# Fitting a minibinder to a Gcp-like domain

An arginine stands out at this site on a Gcp-like domain-containing protein from Zetaproteobacteria, its long, charged side chain rising from a helix otherwise rich in small and nonpolar residues. Our binder is a helical miniprotein of 92 residues. Every structure and outcome here is a computed prediction, untested by experiment.

Target: MKQSMNILALDTATDITCACLHVNGHDYPAALDGGQRIRSTGIMPLLTGLLEQAGLEWKQLQLLAFSQGPGSFTGLRIGAATLAGINAGLHLPVLHLSSLAVTARQAAVTDQLWVVEDARAGEAFVGCYQDDAAVMPERCMQWQDIVSQLPPGRFVCHAEPPVAMPGWQRQPLLLDRATALGQQVQAVLPAQDKQCALPVYPAPAYMQLSQAERSAHAR

Starting binder: MTRDELIDLIVEFLEEIFDEDLTIDELDEEIDKFLEKHPIKDKISEEELKKKIKAVMKSFAENYLWQKFEGYLLMGNDDAAKAIISKILYGD

Predicted complex (target, then binder):
């Protein structure tokens, strides 16, 4: 008889902040209200609420999982900082997930699927998945180049594409993101290396008080 | 102003701007807004307070402390977050 791991996953890469707790073979998904920008005051209640719902204490966790991006800089920074603060006392291994892979799981398509997520400034983050695995490196591309350079196929995109996409077939997002997050953790867990640390993202812009101070930091 | 009072004030300001996607040009405006709510009452000059805030932010960037500070504060470990500020400002 093999007991399952107690795993807490967090995704702050999109406008939907969500988490999934895995305990005794059961997933407990939860999300902050959809369409809200990430709120620093919402993550800890979200996570403590899941632990309370499952009757689990922090020290009973065995693995953290974090959707490391690509995605919202502010969201990724706050999510990673929150988990790093928690993990300062727990010292758990951390499983890193692609945020685009979580989006691919929301579509529940097993054939080849493009994931295209708006990255602002006329660009998008692009991934391609088949059988729940990436089939090429994730990229950031101009929308025009996606249309002109990539073979048309099935795709998902949370935002309305800002360009015409002839030959492309948009797919619905069938699973809520929190549920997809939990499924993605379980799908990659057997084969993935685990890290001991959360990613560190660039400092926020407001900590850059002068160009000279920025140049000194970069060294 | 006592060390603890200054540290508390700086932490309160940083907590108010965590969620905001501010540019460096917007920072001075945010400090001014904060001071309208929290008048200093002759305990420290506005210029000295801004200097202290900028020193903390510079150390966060130079010593890669911003994630650790934010993490402690966001998870509710205020004492650990304040200890980081205290070490930057006073060497403790």

That arginine is the target's Arg77. Replacements are always in the binder, and each mutant is built from, and compared with, the best design so far.

## Helix 4 and its neighbors

Q: Would one expect I40L+M75Q to bind less well than the starting design?

A: Yes, weaker binding is predicted, and the mutant has no reliable placement on the target. The binder's Met75, in helix 4, rests against target Met44, Gly85 and Ile86, while its loop residue Ile40 makes no lasting contact. A polar amide on that greasy patch is the likelier culprit, though the replacements are not separated.

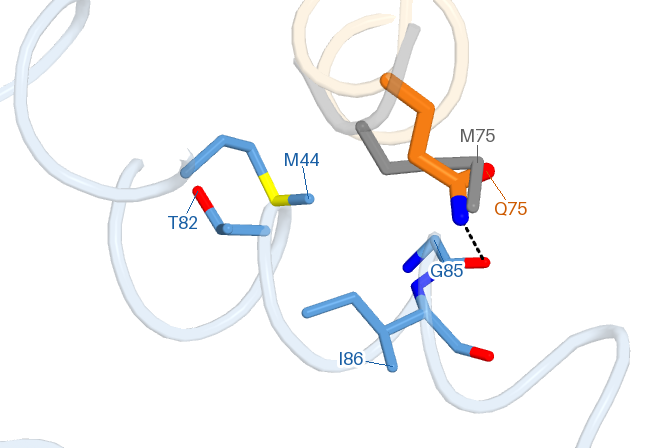
M75Q near target Met44, Thr82, Gly85 and Ile86, with the old side chain gray, the new one orange and target residues blue. Dashes in these pictures mark polar contacts in a single prediction; the text follows the consensus of the predictions, so the two can differ.

Q: Is the interaction likely to be reinforced by Y64N+M75Q?

A: No, it is likely to be badly undermined, again without a dependable pose. The binder's Tyr64 lies in a loop and has no consistent target contact to lose. Two setbacks sharing Gln75 suggest that this position needs a nonpolar side chain.

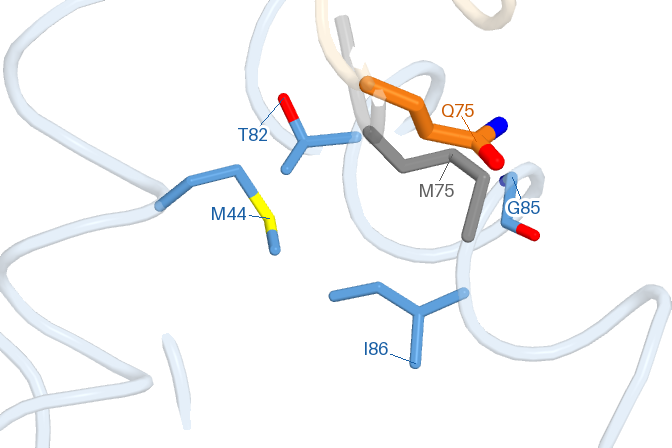
M75Q beside target Met44, Thr82, Gly85 and Ile86.

Q: If K54L+W66Y were the only difference, would binding stay the same?

A: No, predicted binding falls sharply, and the pose becomes uncertain. The binder's Lys54, in helix 3, does not regularly meet the target. Its Trp66, in helix 4, lies against target Arg77, Tyr201, Pro202, Ala203, Pro204 and Met207, so that position has far more to lose.

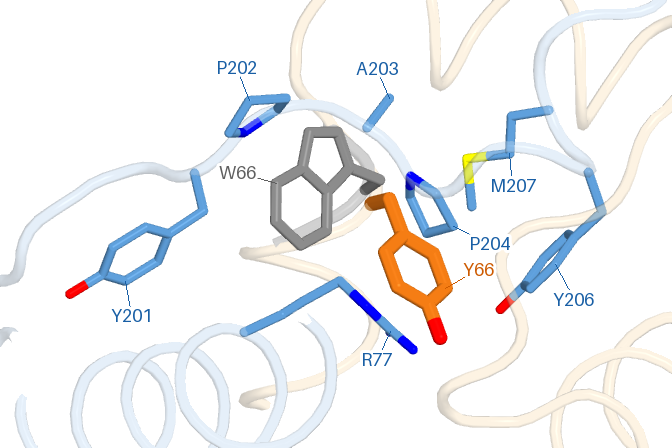
W66Y, overlaid on the earlier pose, among target Arg77, Tyr201 to Pro204, Tyr206 and Met207.

Q: Should W66Y alone be considered a downgrade?

A: Yes, a large predicted downgrade, with no trustworthy pose. This replacement is enough to do the damage. Tyrosine is aromatic too, but its single ring probably cannot cover the target's arginine and proline-rich loop as tryptophan's fused rings do.

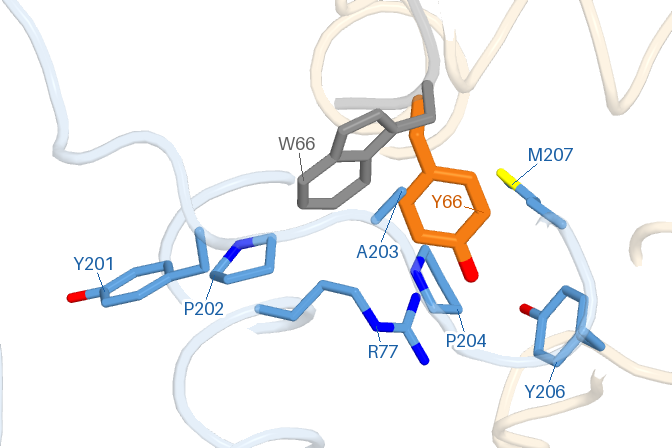
W66Y alone, superimposed on the earlier pose, near target Arg77, Pro202, Pro204 and Met207.

## The surface around target Met207 and Gly85

Q: What does F60M do to affinity?

A: It raises predicted affinity, making this the best design so far. In binder helix 3, Phe60 leans on target Met207, whereas Met60 only grazes it. Less contact does not explain a gain, though a flexible nonpolar chain may fit here more easily than a rigid ring.

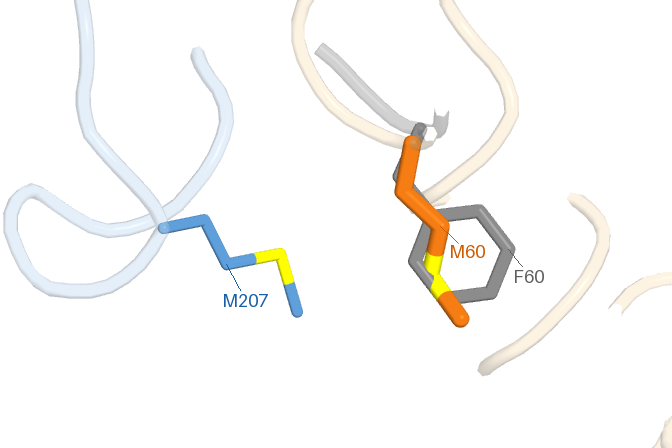
F60M next to target Met207.

Q: And what happens to affinity with W66V+G71M?

A: Predicted affinity drops steeply, and no convincing complex forms. Valine has little of the surface that the binder's Trp66 offers. The binder's Gly71, also in helix 4, just brushes target Ala81, Thr82 and Gly85, where methionine may not have room. Either change could be responsible.

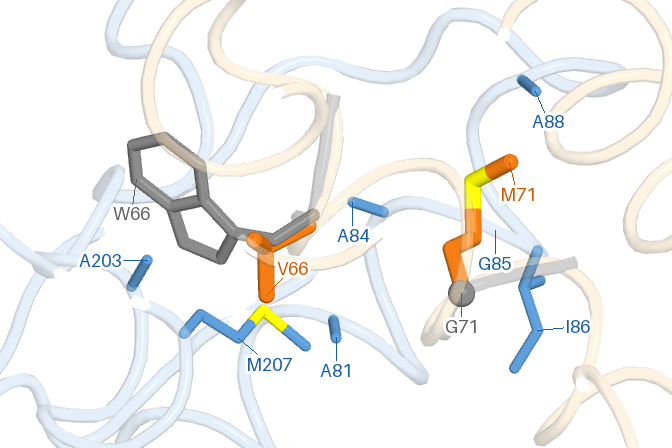
W66V+G71M, overlaid on the earlier pose, with target Ala81, Ala84, Gly85, Ile86, Ala203 and Met207.

Q: Would one anticipate weaker binding from E70Y+M75V?

A: No, better binding is predicted, and both helix 4 replacements join Met60 in the best design so far. The binder's Glu70 had a salt bridge to target Arg77; Tyr70 instead rests on target Met207. Binder Val75 keeps methionine's contacts with target Gly85 and Ile86 and also reaches Met44.

Elsewhere, binder Leu74 gains target Ala81 and Thr82, binder Gln67 trades target Val200 for Ala80, and binder Phe18 loses its backbone hydrogen bond to target Arg77. Better nonpolar packing may outweigh the lost polar bonds, but neither replacement can claim the gain alone.

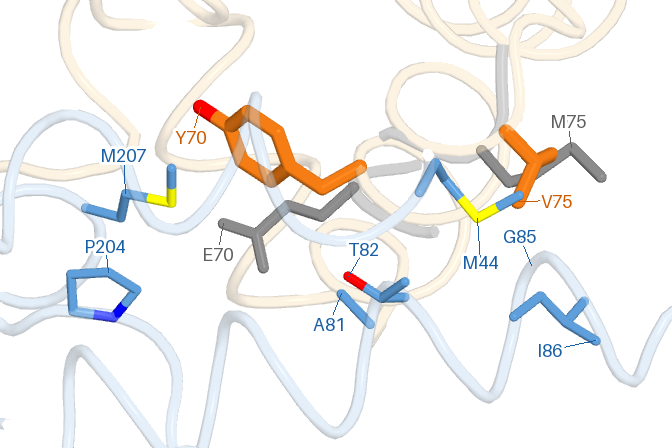
E70Y+M75V with target Met44, Ala81, Thr82, Gly85, Ile86, Pro204 and Met207.

Q: Is W66Y+Q67Y likely to strengthen the interaction?

A: No, it is expected to weaken it greatly. Binder Tyr66 keeps target Arg77 and Ala203 but swaps Tyr201 and Pro202 for Pro204 and Met207. Next door, binder Gln67 touched target Ala80 and Ala81 and hydrogen-bonded to the Pro199 backbone. Tyr67 adds contact with target Arg77 and Tyr201, and bonds to the latter's backbone instead.

Meanwhile, binder Asp19 loses its hydrogen bond to target Ser40, and binder Tyr70 leaves target Met207. A second tyrosine apparently cannot make up for the missing tryptophan.

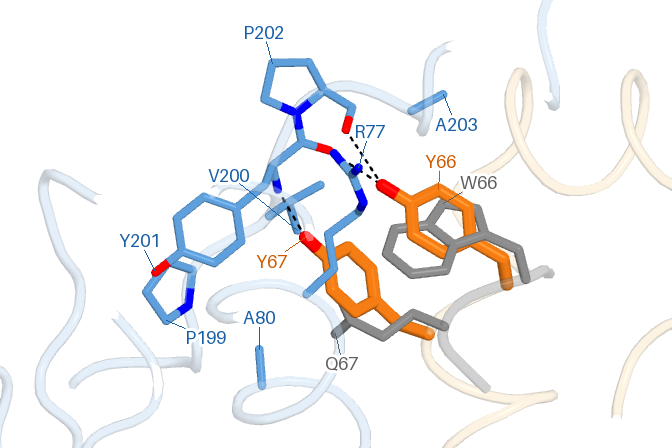
W66Y+Q67Y against target Arg77, Ala80 and Pro199 to Ala203.

## The acidic loop and the end of helix 1

Q: With D19E as the only change, would binding remain the same?

A: Yes, predicted binding is about the same, so aspartate stays. In the loop after helix 1, binder Asp19 hydrogen-bonds to target Ser40. The longer Glu19 does too, adding a bond to that serine's backbone and contact with target Arg39, Ser40 and Ile78. Either acid seems adequate, and the extra contacts bring no clear benefit.

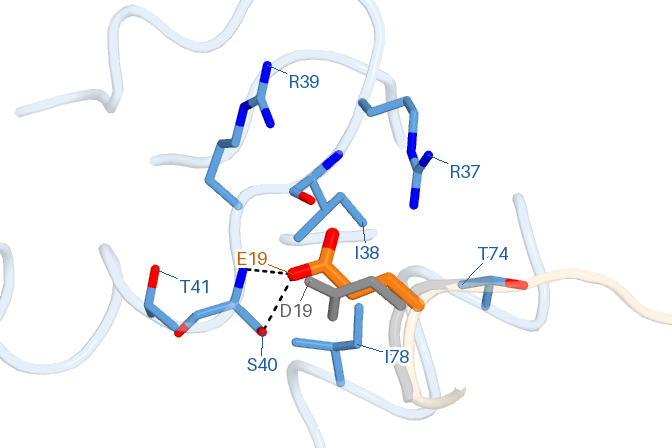
D19E beside target Arg37 to Thr41, Thr74 and Ile78.

Q: Does E20D+G71K count as a downgrade?

A: Yes, a severe one in the prediction, with no settled pose. Binder Glu20, in the same loop, only skims target Tyr206, and aspartate keeps its charge. Lysine puts a long, charged chain where binder Gly71 sits close to target Ala81 and Gly85. Crowding would fit the methionine result too, but position 71 has not been changed alone.

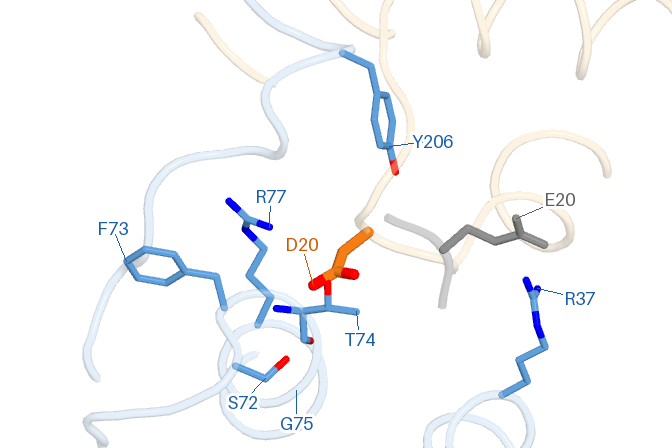
E20D, overlaid on the earlier pose, near target Arg37, Ser72 to Gly75, Arg77 and Tyr206.

Q: What does F18N+Y70I do to affinity?

A: It reduces predicted affinity. Binder Phe18, in helix 1, rests on target Ile78, while polar Asn18 finds no steady partner. Binder Ile70 touches target Ala81 where tyrosine touched Met207. Binder Lys58 picks up target Leu209, but binder Trp66 loses target Tyr201 and Pro202. Giving up the nonpolar contact with Ile78 may be part of the cost.

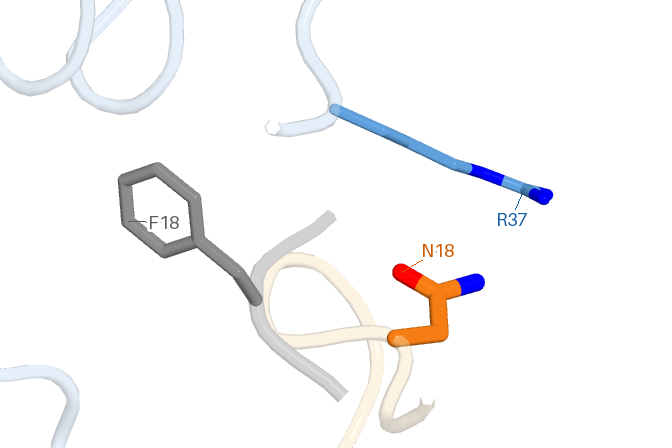
F18N near target Arg37, with the old binder overlaid on the new pose.

## Nonpolar contacts and the polar rim

Q: How does M60Q affect affinity?

A: It lowers predicted affinity drastically, leaving no reliable pose. Binder Met60 hardly meets target Met207, so contacts say little about why. Glutamine is similar in size but polar. Since phenylalanine and methionine both support a complex, this position probably needs to be hydrophobic, perhaps partly for the binder's own fold.

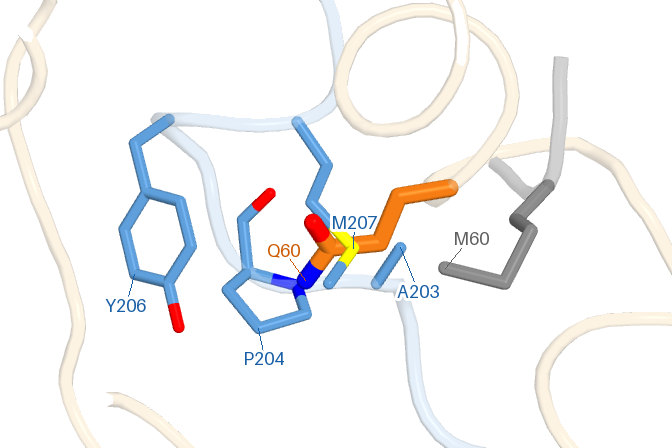
M60Q, overlaid on the earlier pose, near target Ala203, Pro204, Tyr206 and Met207.

Q: Would one expect W66S to bind less well than the best design so far?

A: Yes, much weaker binding is predicted, and the placement is uncertain. In the best design so far, Trp66 covers target Arg77, Tyr201, Pro202 and Ala203. Small, polar serine can hardly span them, which fits the idea that this position needs a broad ring surface.

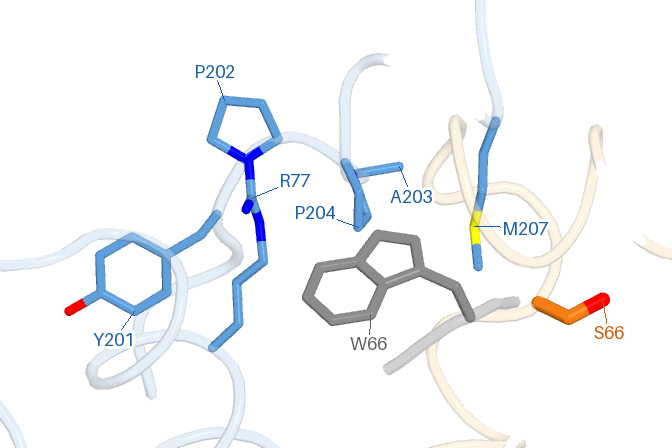
W66S, overlaid on the earlier pose, among target Arg77, Tyr201 to Pro204 and Met207.

Q: Is the interaction likely to be reinforced by F18V+Y64N?

A: Yes, it is predicted to be stronger, and both replacements are kept. Binder Val18 preserves phenylalanine's contact with target Ile78, suggesting that a small hydrophobic group suffices. Binder Asn64, like tyrosine, makes no lasting contact, and its presence here casts further suspicion on Gln75 in the earlier pairing.

Binder Trp66 loses target Tyr201 and Pro202, and binder Tyr70 loses target Met207. The contacts therefore do not account for the gain or show which replacement produces it.

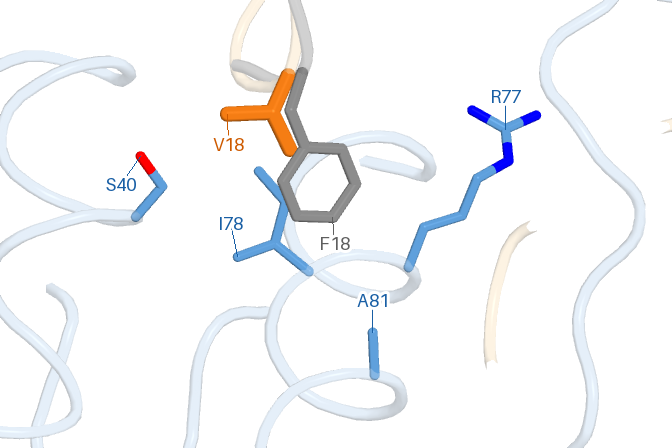
F18V beside target Ser40, Arg77, Ile78 and Ala81.

Q: If D21H+K58E were the only difference, would binding hold steady?

A: No, predicted binding decreases greatly, with no dependable pose. The binder's loop residue Asp21 forms a salt bridge with target Arg120, which histidine cannot reproduce. Its Lys58, in helix 3, only brushes target Met207, and glutamate reverses the charge there. The lost salt bridge is a plausible cause, but the charge reversal could matter too.

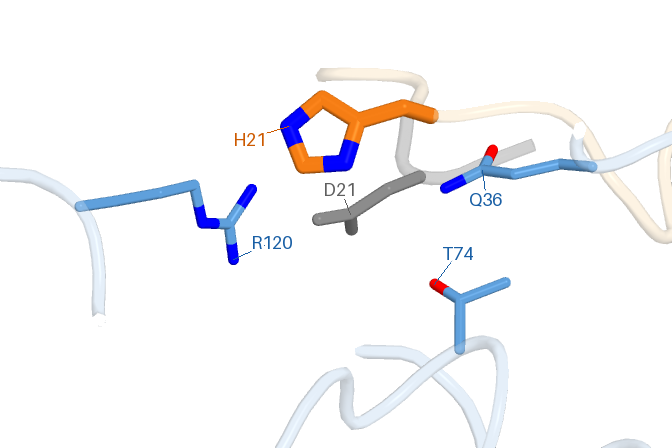
D21H, overlaid on the earlier pose, near target Gln36, Thr74 and Arg120.

## What this target wants

The best design overall carries F18V+F60M+Y64N+E70Y+M75V. It is predicted to bind far better than the start, with a confidently modelled interface.

Final binder: MTRDELIDLIVEFLEEIVDEDLTIDELDEEIDKFLEKHPIKDKISEEELKKKIKAVMKSMAENNLWQKFYGYLLVGNDDAAKAIISKILYGD

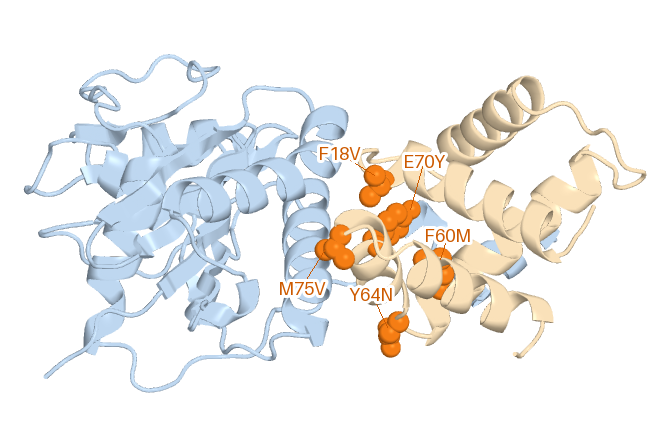
The final complex, with the target pale blue, the binder pale orange and the changed side chains as orange spheres.

The predictions favor a binder anchored by Trp66, lying against target Arg77, Ala203, Pro204 and Met207. Beside it, binder Gln67 hydrogen-bonds to the target's Pro199 backbone. They also favor modest nonpolar side chains: Val75 on target Met44, Gly85 and Ile86, Val18 on target Ile78, and methionine at binder position 60. Binder Ile17, Leu22, Leu27 and Met57, all left unchanged, surround target Tyr206.

At the rim, the favored design keeps an acidic loop. Asp19 bonds to target Ser40, with glutamate a comparable option, while Glu20 and Asp21 pair with target Arg37 and Arg120. A salt bridge from binder position 70 to target Arg77 appears dispensable.

The predictions argue most clearly against replacing the binder's Trp66 with smaller residues or putting glutamine at position 60. On evidence from paired replacements only, they also discourage polar residues at 18 and 75, long side chains at 71, and removing the acid at 21.